# Designing a nanobody against dsat_0974

The site considered here, on the putative bacterial regulatory protein dsat_0974, mixes charged and nonpolar side chains across helices, strands and loops. A binder has to cover such a surface without stripping water from polar groups that it cannot then pair. All structures and outcomes below were computed, and none was tested by experiment.

Target sequence: MSKQGLLNVGFGNYVISSRVVAIVTPTSSPMKRLREDAKADGRLIDATQGRKTRSIVITDSGHVVLSAIQAETISQRFGLDGEETA

Starting nanobody: EVQLVESGGGVVQPGGSLRLSCAASGFISDTDLLYWYRQAAGIERELIATILYGVPAKYVDSVKGRFTISRDNSENTMYLQMNSLRAEDTGLYYCARRGGKGGGKLYWGQGTLVTVSS

Numbering is sequential along each chain and follows no antibody scheme. Residues belong to the binder unless marked as the target's, and CDR1 to CDR3 are its variable loops. The starting design could not be placed reliably on the target.

Variant 1. Isoleucine in place of Gly54 and aspartate in place of Val55, both in CDR2, ranked lower than the start. The pair reduced backbone freedom and added a charge, but neither design had a dependable pose from which to explain the result.

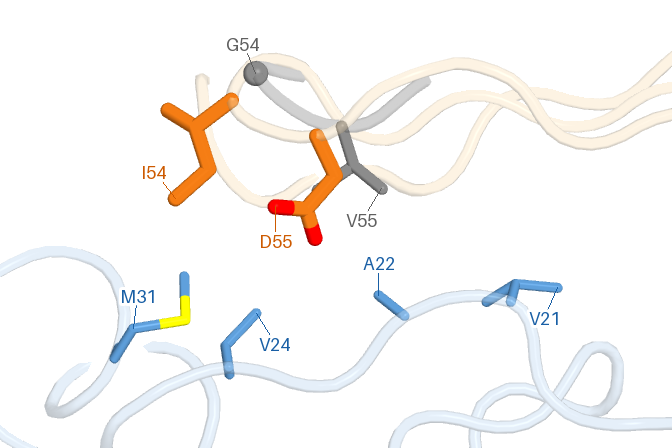
Ile54 and Asp55 are shown with target Val21, Ala22, Val24 and Met31, with old side chains gray, new ones orange and target residues blue. In every panel, a dashed line is a polar contact in that particular model; the description keeps to bonds found in a majority of the models.

Variant 2. In CDR3, lysine in place of Gly100 and tyrosine in place of Gly104 were predicted to be deleterious relative to the start. Large side chains entered a flexible loop, and the binder's placement stayed uncertain.

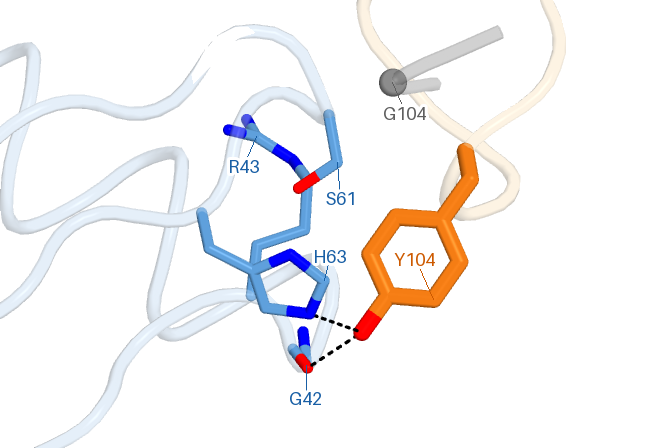
Tyr104 is shown with target Gly42, Arg43, Ser61 and His63, the old binder laid onto the new pose.

Variant 3. Glutamate in place of Asp30, methionine in place of Thr31 and isoleucine in place of Pro56 were inferior to the start by the score. They lengthened two CDR1 side chains and removed a rigid ring from CDR2, yielding no trustworthy contacts.

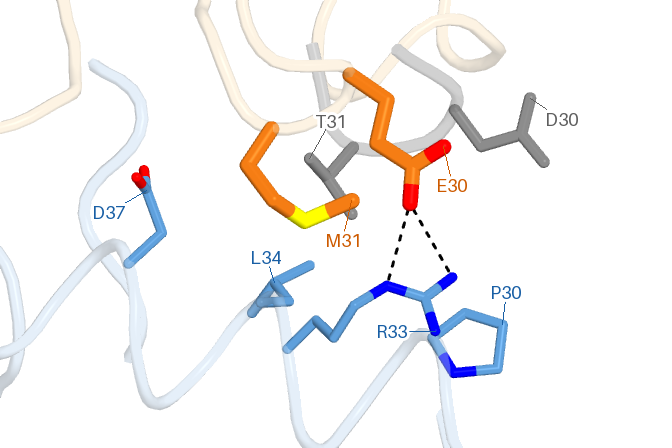
Glu30 and Met31 appear with target Pro30, Arg33, Leu34 and Asp37.

Variant 4. Tyrosine in place of Gly103 and lysine in place of Gly104 were predicted to impair binding. CDR3 may have needed some of its lost flexibility, though no reliable pose supported that inference.

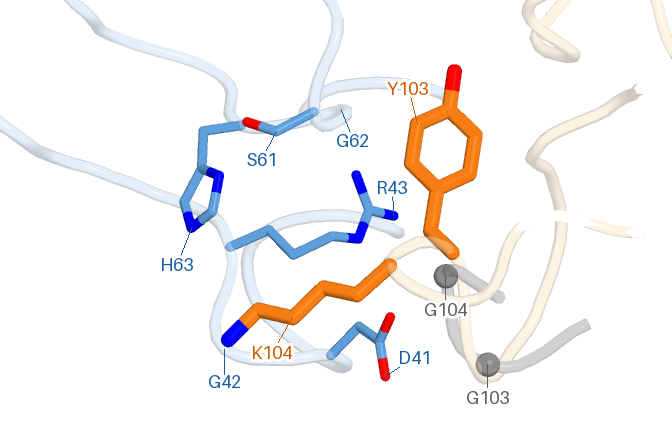
Tyr103 and Lys104 appear with target Asp41, Arg43 and Ser61, the old binder laid onto the new pose.

Variant 5. With histidine in place of Tyr35 and isoleucine in place of Ala57, the design ranked lower than the start. CDR1 received a smaller ring and CDR2 more nonpolar bulk, but the interface remained unresolved.

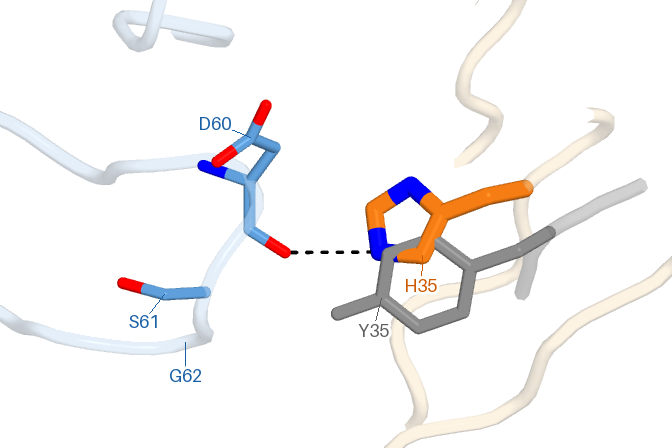
His35 is shown with target Asp60, Ser61 and Gly62.

Variant 6. Asparagine in place of Thr50 in CDR2 and lysine in place of Arg98 in CDR3 were predicted to be deleterious. The substitutions preserved polarity and charge while altering hydrogen-bond geometry. No dependable contacts explained the decline.

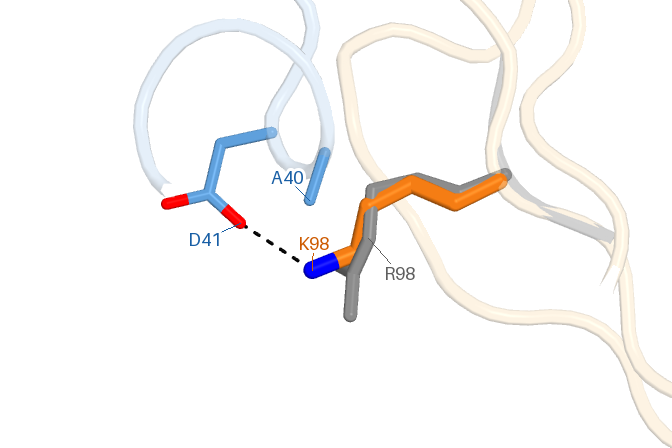
Lys98 is shown with target Ala40 and Asp41, the old binder laid onto the new pose.

Variant 7. Tyrosine in place of both Leu33 in CDR1 and Arg98 in CDR3 ranked lower. Adding aromatic rings and removing a positive charge left the pose unsettled, and the start remained the best design so far.

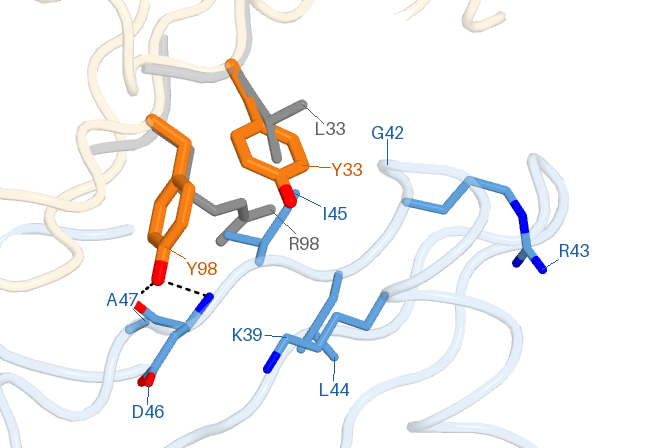
Tyr33 and Tyr98 appear with target Lys39 and Gly42 through Ala47, the old binder laid onto the new pose.

Variant 8. Serine in place of Gly100 and glutamine in place of Gly104 ranked higher than the start and were carried forward. A credible pose emerged. In CDR3, Ser100 lay against target Asp37 and hydrogen-bonded to it, while its backbone bonded to target Arg43. Gln104 rested on that arginine and hydrogen-bonded to the backbone of target Asp41. Neutral polar groups perhaps fitted this charged patch better than the bulkier lysine and tyrosine of variant 2, although neither substitution was tested alone.

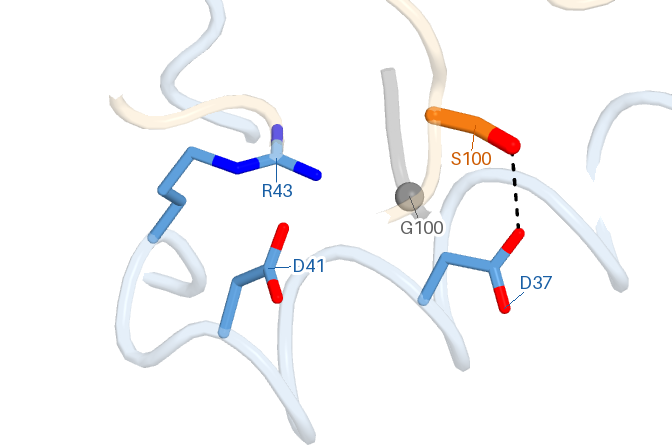
Ser100 is shown with target Asp37, Asp41 and Arg43.

Variant 9. Aspartate in place of Gly54, phenylalanine in place of Pro56 and arginine in place of Gln104 were predicted to improve binding over variant 8, giving a new best design so far. In CDR2, proline had only grazed target Val21, whereas Phe56 covered the nonpolar target residues Ala22 and Val24. Position 54 made no lasting contact before or after. Arg104 stayed against target Arg43 despite their like charges, and the hydrogen bond from this position moved from the backbone of target Asp41 to that of target Ser61. As the pose shifted, Thr31 gained contact with target Arg33 and a hydrogen bond to target Asp37, and Leu52 reached target Ile58. Asp30 and Thr31 left target Pro30, and Thr50 left target Val21. Added nonpolar burial may have helped, but the credit could not be divided.

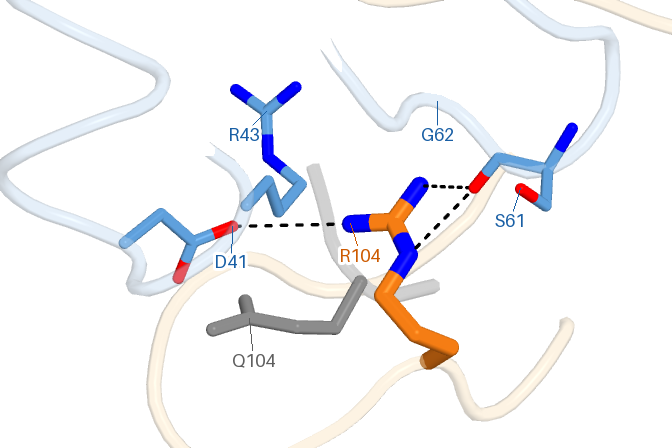
Arg104 is shown with target Asp41, Arg43, Ser61 and Gly62.

Variant 10. Isoleucine in place of both Leu33 and Leu52 ranked far lower than variant 9. Leu33 in CDR1 had touched target Gly62, and Leu52 in CDR2 had met target Leu34 and Ile58. Afterward the binder could not be placed reliably. Isoleucine matches leucine in size but branches nearer the backbone, so shape at one or both positions was a plausible cause.

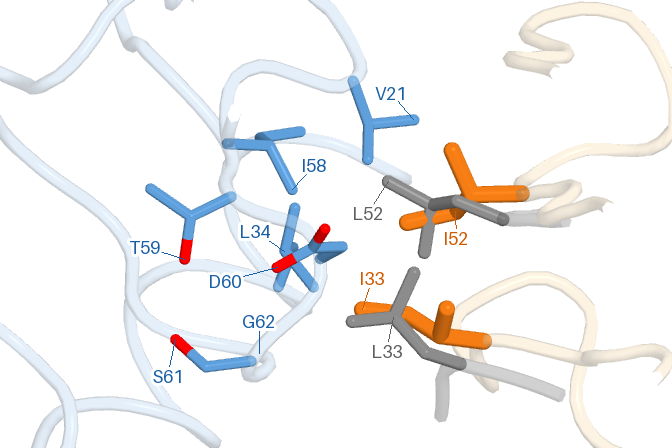
Ile33 and Ile52 appear with target Val21, Leu34, Ile58 and Gly62.

Variant 11. Histidine in place of Asp30 and leucine in place of Tyr35, both in CDR1, were predicted to be strongly deleterious relative to variant 9. Asp30 had formed a salt bridge with target Arg33, and Tyr35 a hydrogen bond to the backbone of target Asp60. Histidine lacks the negative charge and leucine the hydroxyl, which may explain why no dependable pose survived.

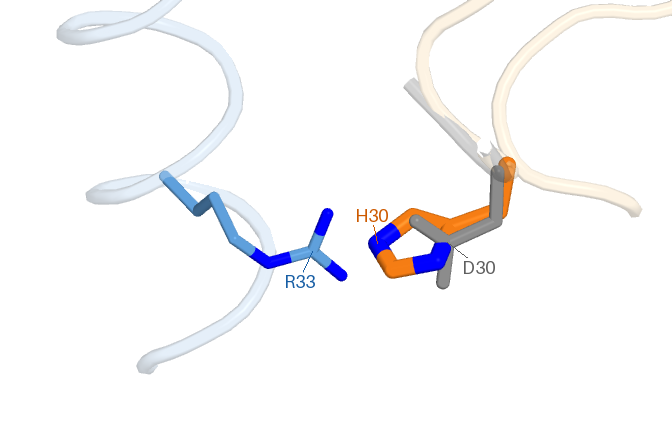
His30 is shown with target Arg33, the variant laid onto the earlier design's pose.

Variant 12. Isoleucine in place of Leu52 and proline in place of Phe56 were superior to variant 9 by the score, and both were kept. Ile52 held target Ile58 but lost target Leu34, while the restored proline gave up target Ala22 and Val24 and only brushed target Val21. The pose moved again, returning Thr31 to target Pro30 and Thr50 to target Val21, and Tyr53 gained a hydrogen bond to target Ser28. Asp30 lost its salt bridge, and Thr31 its contacts with target Arg33 and Asp37. Since both substituted CDR2 residues touched less, the gain probably came from the overall fit. The result also suggested that variant 10 had suffered from Ile33, or from combining Ile52 with Phe56.

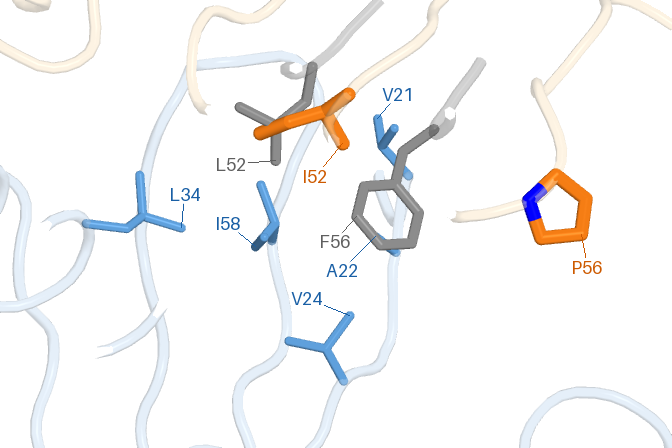
Ile52 and Pro56 appear with target Val21, Ala22, Val24, Leu34 and Ile58.

Variant 13. Aspartate in place of Thr31 and leucine in place of Tyr53 were predicted to impair binding severely compared with variant 12. Thr31 in CDR1 had nestled against target Pro30 and Leu34. Tyr53 in CDR2 had covered target Pro30 and Met31 while bonding to target Ser28. The pose became uncertain, perhaps because a charge faced nonpolar surface, or because leucine offered neither a ring nor a hydroxyl.

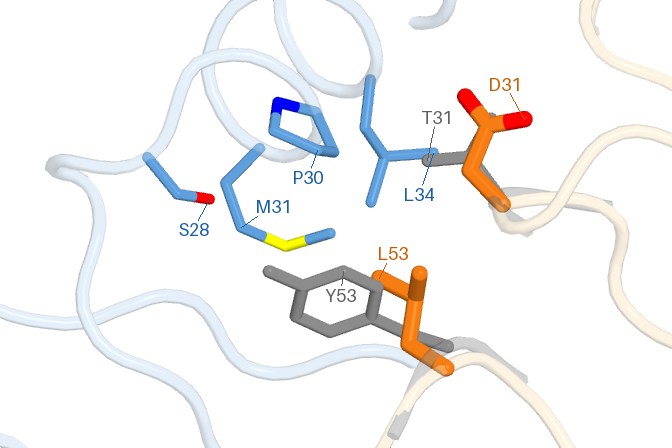
Asp31 and Leu53 appear with target Ser28, Pro30, Met31 and Leu34, the variant laid onto the earlier design's pose.

Variant 14. Isoleucine in place of Tyr35, threonine in place of Gly99 and aspartate in place of Ser100 ranked far lower than variant 12. Tyr35 had leaned on target Asp60 and bonded to its backbone, Gly99 had skimmed target Arg43, and Ser100 had bonded to target Asp37 and Arg43. No credible pose remained. Repulsion between Asp100 and target Asp37 was one possible cause, alongside loss of the tyrosine and a stiffer CDR3.

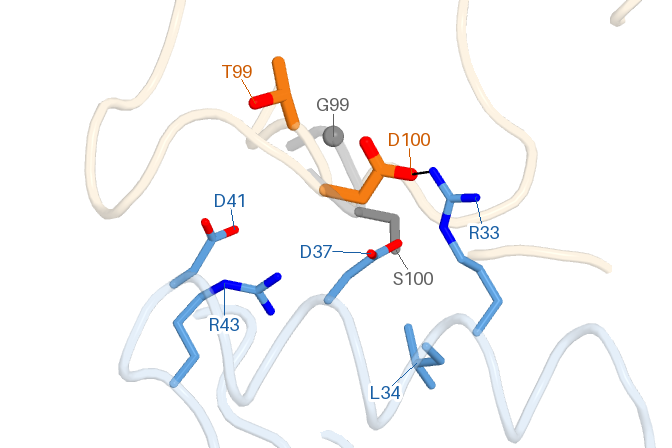
Thr99 and Asp100 appear with target Asp37, Asp41 and Arg43.

Variant 15. Glycine in place of Ser100, leucine in place of Gly102 and alanine in place of Gly103 were far inferior to variant 12 by the score. Position 100 lost its hydrogen bonds and merely grazed target Arg43, and Lys101 left target Asp37. Both replaced glycines had bonded to target Asp41 through their backbones. Leu102 found no stable partner, and Ala103 only rested on target Arg43. Nonpolar bulk apparently could not replace this polar CDR3 network.

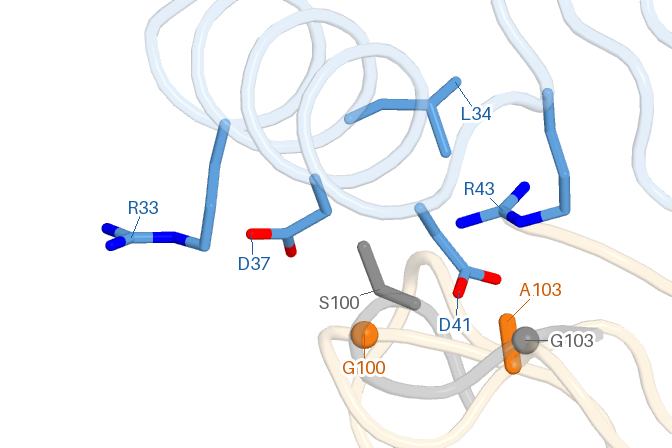
Gly100 and Ala103 appear with target Asp37, Asp41 and Arg43.

Variant 16. Asparagine in place of Ser100 and tyrosine in place of Lys101 were predicted to be strongly deleterious relative to variant 12. Asn100 lost the serine's bonds to target Asp37 and Arg43 and scarcely reached target Asp41. Lys101 had lain against target Asp37, whereas Tyr101 made no consistent contact. Tyr53 also lost its bond to target Ser28, suggesting that the disturbance spread beyond CDR3. A small hydroxyl beside a positive charge probably suited the acidic helix better.

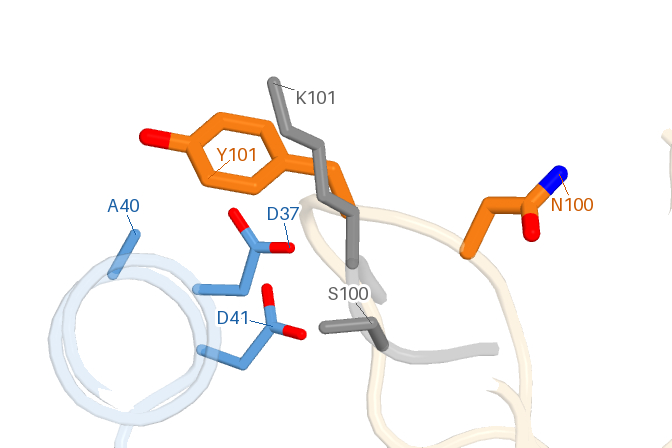
Asn100 and Tyr101 appear with target Asp37, Ala40 and Asp41, the old binder laid onto the new pose.

Variant 12 was the best design overall, carrying Ile52, Asp54, Ser100 and Arg104 as its differences from the start. It ranked far higher than the start, and its interface was predicted with moderate confidence.

Final nanobody: EVQLVESGGGVVQPGGSLRLSCAASGFISDTDLLYWYRQAAGIERELIATIIYDVPAKYVDSVKGRFTISRDNSENTMYLQMNSLRAEDTGLYYCARRGSKGGRKLYWGQGTLVTVSS

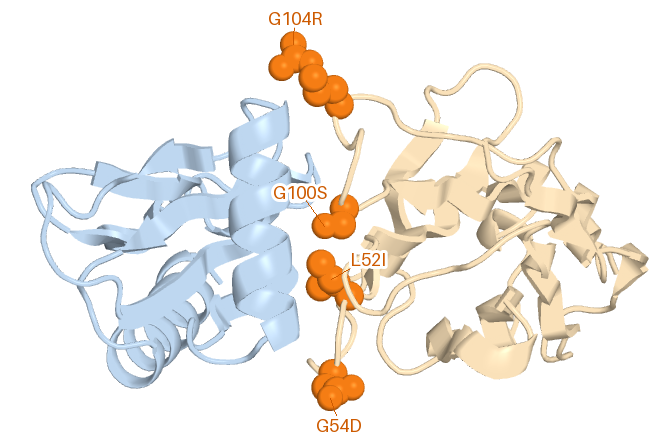
The final complex is shown with the target pale blue, the binder pale orange and side chains differing from the start as orange spheres.

At target Asp37, Asp41 and Arg43, the predictions favored a polar CDR3. It had a small hydroxyl at Ser100, lysine at 101, and glycines at 102 and 103 offering backbone hydrogen bonds. A long polar side chain suited 104, where arginine finally lay against target Asp41 and Arg43 and bonded to the aspartate's backbone.

On the nonpolar surface, the favored side chains were uncharged and mostly compact: Thr31 on target Pro30 and Leu34, Thr50 on target Val21, Ile52 on target Ile58 and Val55 on target Ala22. Tyrosines at 35 and 53 combined packing with hydrogen bonds, at target Asp60 and around target Ser28 respectively, and framework Leu47 also met target Asp60. Long basic side chains reached the target's backbone, Lys58 at target Ser18 and Val20, and Arg98 at target Ser61.

The predictions disfavored variants with acid at 31 or 100, added bulk at 99, 102 or 103, aliphatic replacements for either tyrosine, or substitutions at Leu33 or Arg98. Because substitutions always came in groups, each of these cautions remains an inference.